The target was a bacterial phospholipid-binding protein of the PBP family.

Target sequence: MLGATANALELRSAAFAGQAAIPGVYTCTGENISPPLSWTGVPATAESLVLTLTDPDAPAGTWVHWLLYNLPPRLPGLPEKLTKLPPDSGSGRNSWGVTGYGGPCPPSGTHRYIFRLFALDRRLDFSRPPGAEQLRRAMRGHILDRAELLGRYRK

Starting minibinder: MTYEELKKIVIKNFNLDPEKANKGPDEMNEKFKKKTGITFQDLAEASEKGIPIEDPQKALSELQKLFIELYEKEQKENQ

This is the structural model for those sequences.
Amino acid sequence: MLGATANALELRSAAFAGQAAIPGVYTCTGENISPPLSWTGVPATAESLVLTLTDPDAPAGTWVHWLLYNLPPRLPGLPEKLTKLPPDSGSGRNSWGVTGYGGPCPPSGTHRYIFRLFALDRRLDFSRPPGAEQLRRAMRGHILDRAELLGRYRK
Amino acid sequence: MTYEELKKIVIKNFNLDPEKANKGPDEMNEKFKKKTGITFQDLAEASEKGIPIEDPQKALSELQKLFIELYEKEQKENQ
């Protein structure tokens, strides 16, 4: 326990509990809007936050649905249907090659959809919206804490 | 990202028949443009360069719908 302590950072949604089904309104079968998210326990030394949404169960391997970076470290969450980014924050390119939220959209079966929040010890600098690999590389060595919220969805 | 790169990702991720997917993207681009006023290339370029477009969330939603439509068509034809 002491060497692998639980993370103080916690990520939640008012719309669904961890491990539960993601409501259809946040998916490609409904309005396809981003869910509300909230978090606590951001380290006092954090300079920025990164939020990702991925599907590890996609047919061709992990599919990236949403990338946000340079979120303000004091920001306590994101509203449902995020349309305007917080000041000085950025959006990366998802696996469709575009910025923005692409909701759960499994072609078949039940897939896991993993929201991850990372607290970083710095802000990131990109001249263009980054892809997932570029974002991951920039984060390496700078993660202070992280949290997950897992939802499930079948079409 | 280029149109050709997007096309390769779609084929790989949705496990589509490459020959049908090559023809499918052109048809999808026409449907996409009719619904959104822009092409896949326009959307990808805007996203890569950080250029604003009028309704980026709607464009992404339509893109997702068209990709699933293509996947379902391929599954139906393979049965």

Every structure and effect reported here rests on a computer prediction of the interface, not on measurement.

The first mutant carried F67→K in helix 4 of the binder, where the phenylalanine had rested against the target's W96. The predicted effect was negative, and the starting sequence remained the working design. The mutant could not be placed reliably on the target. A flexible, charged lysine was probably a poor substitute for an aromatic ring beside the tryptophan.

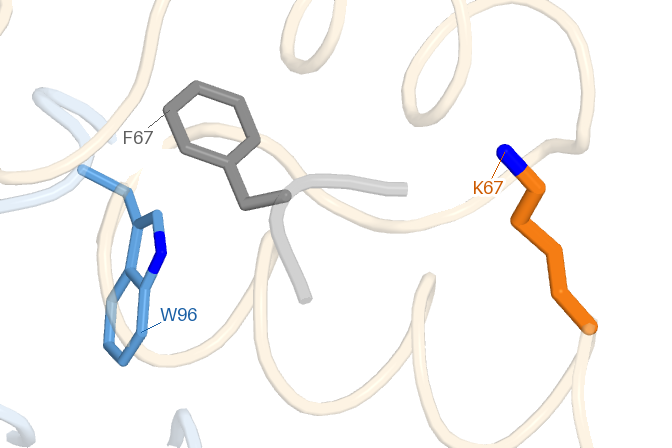
F67→K overlaid on the earlier pose beside target W96, with the old side chain gray, the new one orange and the target blue. Only one of the repeated predictions is pictured each time, with dashes for its possible hydrogen bonds; the text follows the consensus of the predictions, so the two can differ.

I38→L altered a binder loop residue that had no consistent contact with the target. Its predicted effect was negative. No dependable binding arrangement emerged, and the contacts did not explain why. Isoleucine branches closer to the backbone than leucine, so the loop's own shape may have depended on it.

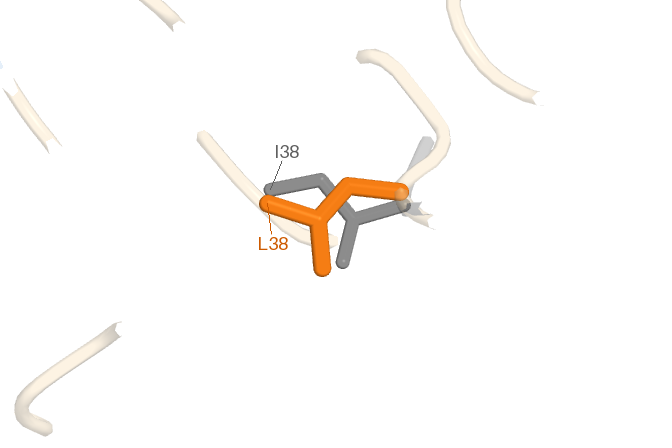
I38→L in a binder loop, with no target residue near enough to draw.

L60→D replaced a helix 4 leucine that had nestled among the target's loop residues W96, V98, G100, Y101 and G102. The predicted effect was strongly negative, leaving the binder without a convincing position. Aspartate is short and costly to strip of water, which likely made it unsuitable for a surface built of hydrophobic side chains and glycine backbone.

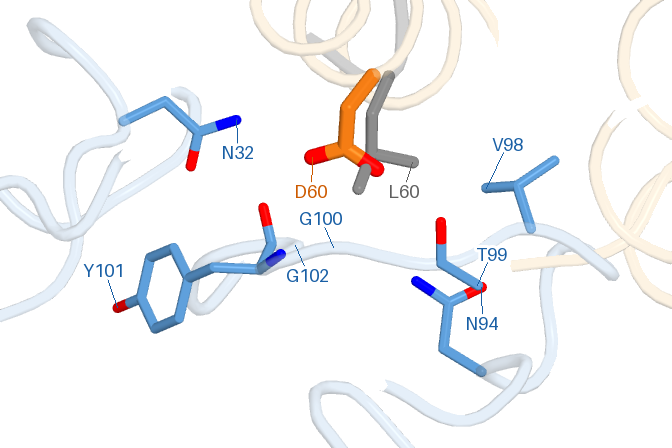
L60→D overlaid on the earlier pose, near target V98, G100, Y101 and G102.

The same leucine, with the same contacts along the target loop, was then exchanged in L60→K. Here the predicted effect was negative, though less severe than with aspartate. The placement was again uncertain. Lysine's hydrocarbon stem might have imitated part of the leucine, but the site appeared to disfavor a charge of either sign.

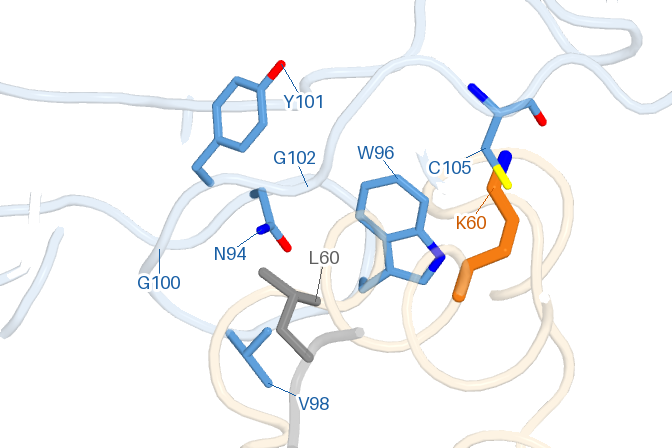
L60→K overlaid on the earlier pose, near target W96, V98, Y101 and G102.

The next mutant combined I9→L + F14→L + N15→G + K65→R. In helix 1, I9 and F14 had both leaned on the target's strand residue W63. The binder's loop residue N15 had no regular partner, and K65 in helix 4 had just grazed target C28. The predicted effect was strongly positive, and this became the working design.

R65 now hydrogen-bonded to the backbone of target C28 and G30. The other new contacts were faint, L9 brushing target W63 and S95 while L14 and G15 brushed P59, and the binder's M1 left target G97. Arginine's ability to donate several hydrogen bonds may have helped, as may glycine's freedom at the end of a helix, but no single change could be given the credit.

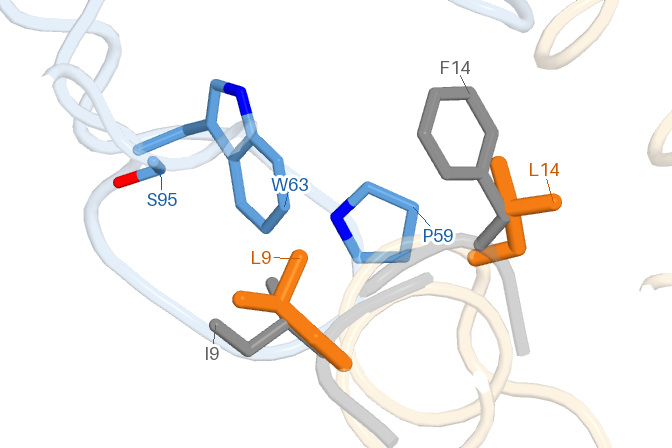
F14→L and I9→L, shown with target P59, W63 and S95.

G15→V put a branched side chain on the newly introduced glycine, which had lightly touched target P59. This had a negative predicted effect, so glycine stayed. V15 found no lasting partner and the binder shifted: its N13 came off target W63, its Y3 met A60 and W63, and its K7 also reached W63. Valine's restricted backbone plausibly disturbed the turn out of helix 1.

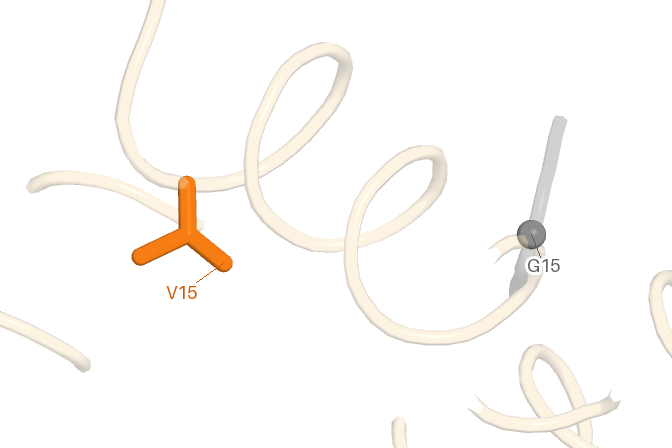
G15→V with the old binder overlaid on the new pose and no target residue near enough to draw.

In helix 4, I68→V trimmed an isoleucine that had lain against target C105, P107 and K155. The predicted effect was positive, and the valine joined the working design. Of those partners it kept only P107, but in helix 3 the binder's F40 now reached target W96 and its S47 settled against T99. A smaller hydrophobic residue seemed to let the neighboring helix sit closer.

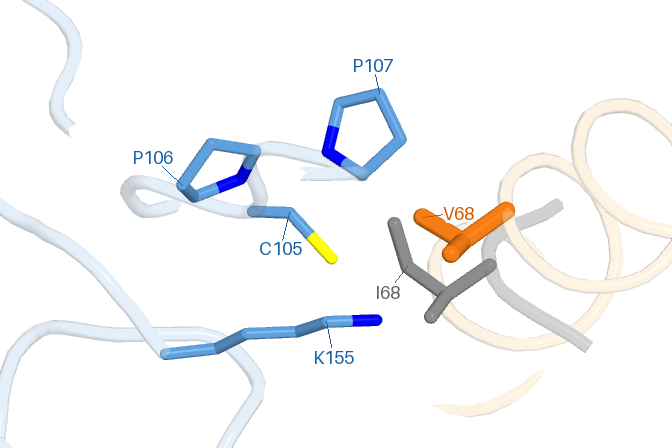
I68→V, shown with target C105, P106, P107 and K155.

F67→Y added a hydroxyl to a binder ring that by now touched both W63 and W96 of the target. The predicted effect was neutral, and phenylalanine was retained. Tyrosine contacted the same tryptophans, while the binder's R65 lost its hydrogen bond to the backbone of target C28. Taken with the lysine result, this suggested that the aromatic ring was what mattered.

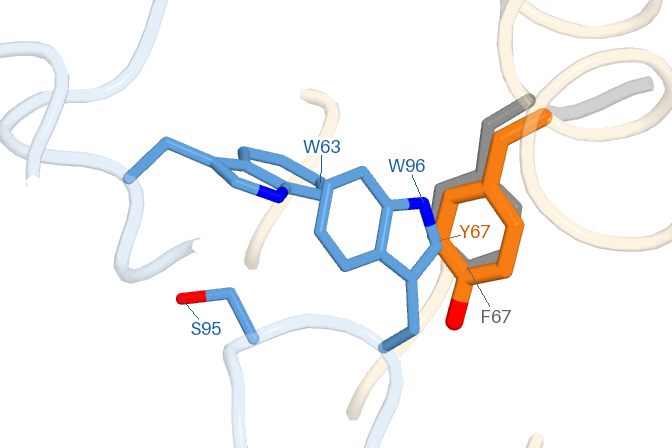
F67→Y, shown with target W63, S95 and W96.

Another mutant brought together L9→E + T36→P + A44→K + I51→E. L9 had skimmed target S95, W96 and G97, and A44 in helix 3 had skimmed G97 and V98. Neither T36 in helix 2 nor I51 in a binder loop had a stable target contact. Together the changes had a strongly negative predicted effect, and no trustworthy complex was obtained. Charges beside the target loop, a proline in a helix or the loss of hydrophobic packing within the binder could each have been responsible.

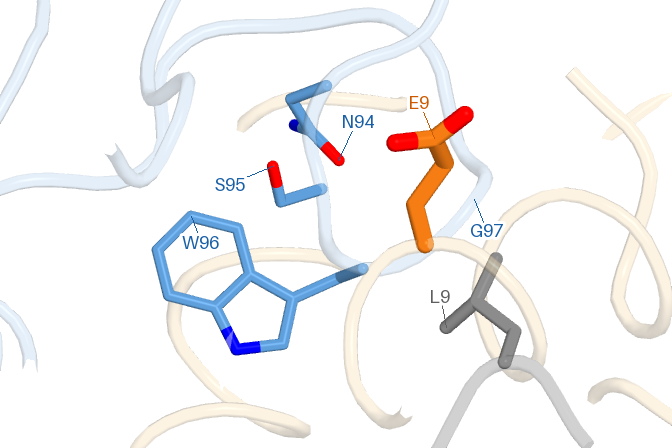
L9→E overlaid on the earlier pose, near target N94, S95, W96 and G97.

N13→E changed a helix 1 asparagine that had rested on target W63 and hydrogen-bonded to the backbone of S95. The predicted effect came out negative. Glutamate instead touched target A60 and bonded to its backbone. Although binder L9 gained target W63 and R65 bonded to G30, binder L14 and F67 both lost W63, and S47 no longer lay against T99. Asparagine's short, neutral amide apparently suited the original seating better than a longer acid, which cannot donate a side-chain hydrogen bond.

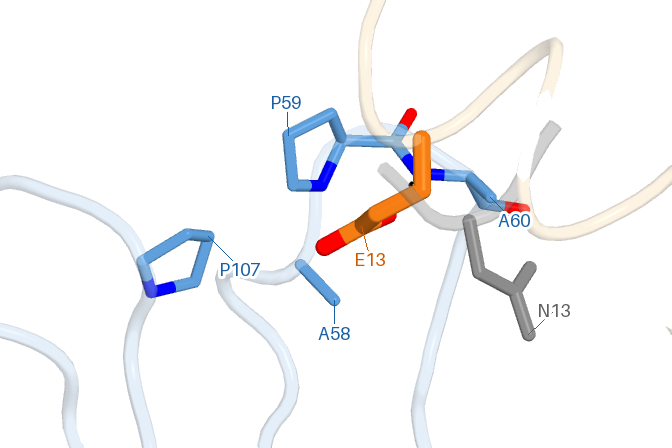
N13→E with the old binder overlaid on the new pose, near target A58, P59, A60 and P107.

A44→V enlarged the helix 3 alanine that had sat just within reach of target G97 and V98. The prediction was essentially unchanged, and the working design kept alanine. Valine added a glancing contact with target W96, while the binder's F40 lost its contact there. There seemed to be room for a little more bulk, but no reward for it.

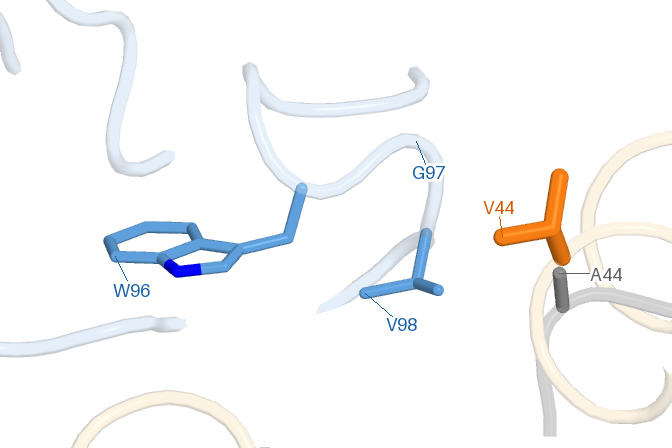
A44→V, shown with target W96, G97 and V98.

V68→E placed an acid where the binder's valine had lain against target P107. A large negative effect was predicted. Glutamate held no consistent contact, and the binder moved, losing the packing of its F40, S47 and L60 against target W96, T99 and G102, respectively. The proline ring offers nothing to balance a charge, so this position probably needed a nonpolar side chain.

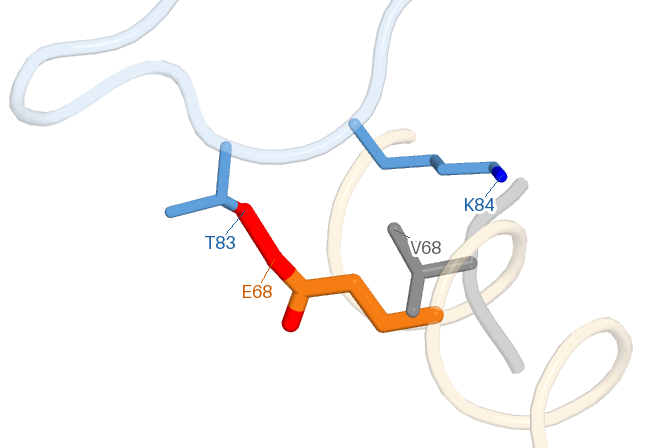
V68→E with the old binder overlaid on the new pose, shown with target T83 and K84.

N13→K + R65→W + V68→Y + Y71→M involved helices 1 and 4. On the target, N13 had engaged W63 and the S95 backbone, R65 had bonded to the C28 backbone, V68 had touched P107, and Y71 had covered P59 and P107. The predicted effect was strongly negative, and the binder's position became ill-defined. Larger rings may have crowded helix 4 while useful hydrogen bonds were removed, though the individual contributions could not be separated.

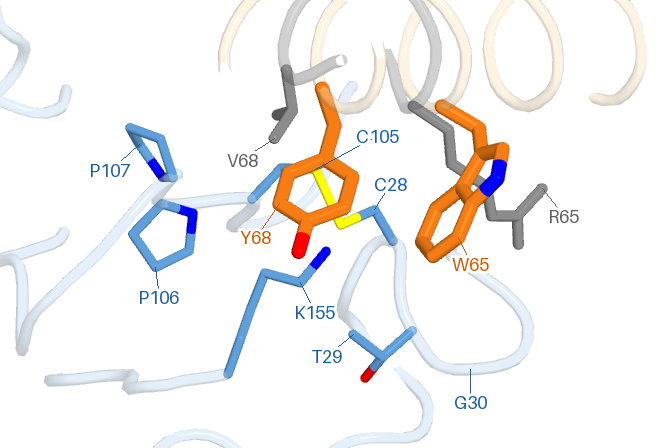
V68→Y and R65→W, shown with target residues including C28, G30, C105 and P107.

In helix 3, S47→L replaced a serine that had fitted against target V98 and T99 and hydrogen-bonded to the T99 backbone. The change was strongly negative in its predicted effect. With no reliable placement, there were no new contacts to interpret. Leucine was most likely too bulky for such a close approach, and it had no hydroxyl to offer the backbone.

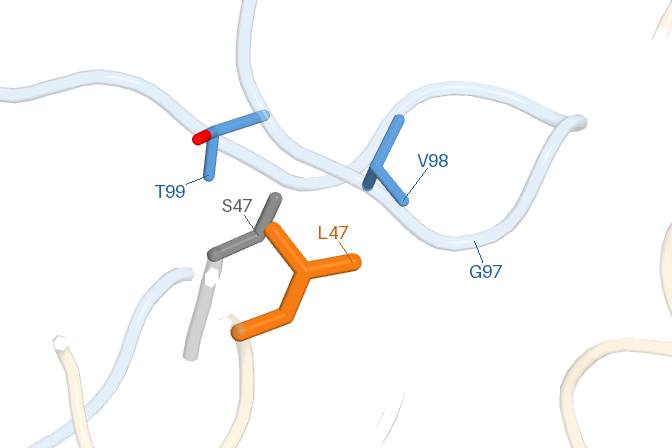
S47→L overlaid on the earlier pose, near target G97, V98 and T99.

L63→V shortened a helix 4 leucine that had pressed on target W96. The predicted effect was negative. Valine still touched W96, and binder L9 picked up target W63, but F40 lost W96, L14 lost W63, and N13 gave up its bond to the S95 backbone. Leucine's extra reach, or its greater ease in a helix, may have kept these surrounding binder residues in register.

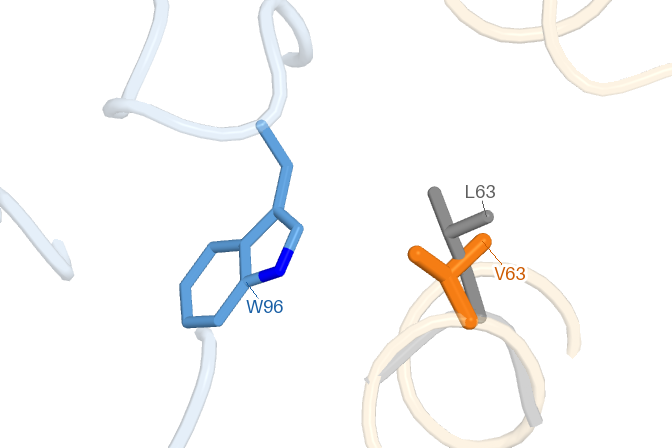
L63→V, shown with target W96.

F40→Y added a hydroxyl to the helix 3 phenylalanine that had leaned against target W96. The predicted effect was strongly positive, and the tyrosine was carried into the working design. In place of the packing contact, Y40 formed a hydrogen bond to the W96 backbone. That directional bond probably fixed helix 3 against the target loop. The same hydroxyl at binder position 67 had found no such partner and brought no gain.

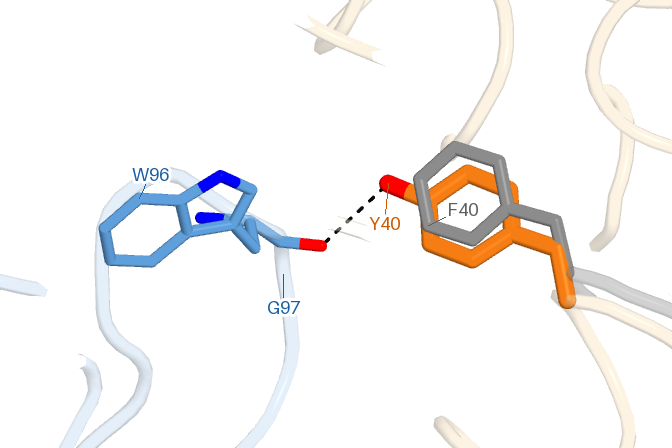
F40→Y, shown with target W96 and G97.

L60→W revisited the helix 4 leucine, which now contacted target W96, V98 and G102. Its predicted effect was strongly negative. Tryptophan kept those partners, added N94 and Y101, and hydrogen-bonded to the Y101 backbone, so the contacts alone did not account for the result. The indole may simply have been too large to sit comfortably in a space that suited leucine.

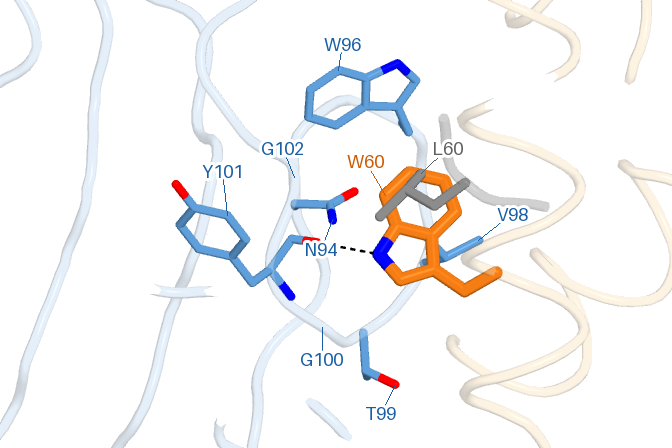
L60→W, shown with target residues including N94, W96, V98, Y101 and G102.

L60→R put arginine in place of that leucine, again beside target W96, V98 and G102. The predicted effect was also strongly negative. Arginine touched V98 and G100 and bonded to the T99 backbone, but left W96 and G102. Elsewhere, binder N13 lost its bond to target S95, and L14 and S47 lost their packing on W63 and T99. Like the other substitutions here, this pointed to a need for a medium-sized, uncharged, hydrophobic side chain.

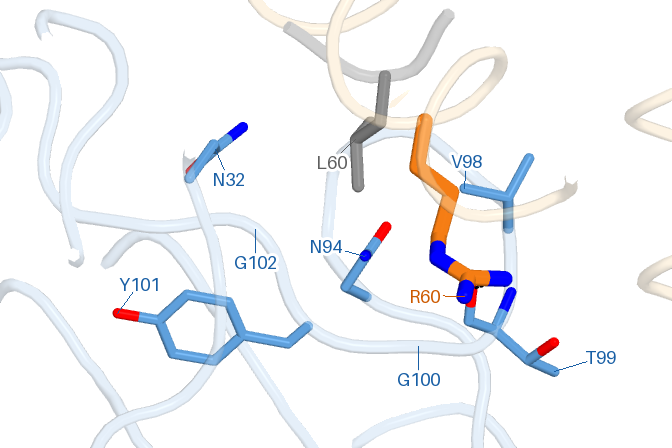
L60→R, shown with target residues including V98, T99, G100 and G102.

The best design overall was the F40→Y mutant, which carried I9→L + F14→L + N15→G + F40→Y + K65→R + I68→V relative to the start. The combined predicted effect was strongly positive, and its interface was modelled with confidence.

Final minibinder: MTYEELKKLVIKNLGLDPEKANKGPDEMNEKFKKKTGITYQDLAEASEKGIPIEDPQKALSELQRLFVELYEKEQKENQ

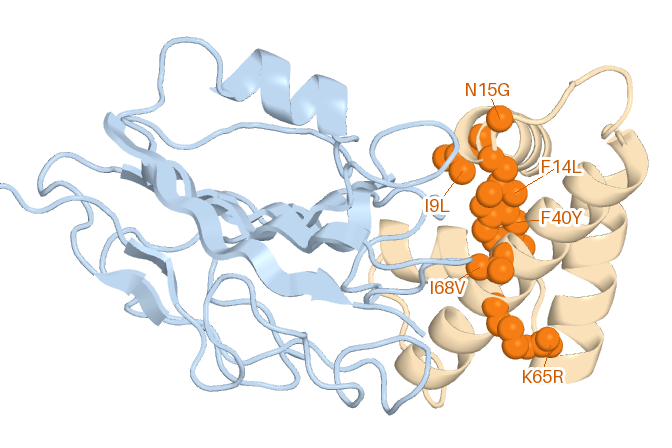
The whole final complex, with the target pale blue, the binder pale orange and the side chains that differ from the start as orange spheres.

The predictions favored a binder that laid closely fitted hydrophobic residues from helix 4 against the target's loop from W96 to P107. That meant leucine at binder positions 60 and 63, an aromatic ring at 67 spanning target W63 and W96, and a compact valine at 68 against P107. Around this patch they favored polar groups able to reach the target's backbone: tyrosine at 40 for W96, serine at 47 for T99 and asparagine at 13 for S95.

Glycine was preferred to valine at binder position 15, whereas L9, L14 and R65 were supported only as part of a group. The modelled interface also used binder L43 against target V98, Y71 against P59, a salt bridge from E48 to R128, and hydrogen bonds from S61 and Q64 to N32, though none of these was varied alone. The predictions disfavored charge at binder positions 13, 60, 67 and 68, extra bulk at 47 and 60, valine at 63 and even the conservative leucine at 38.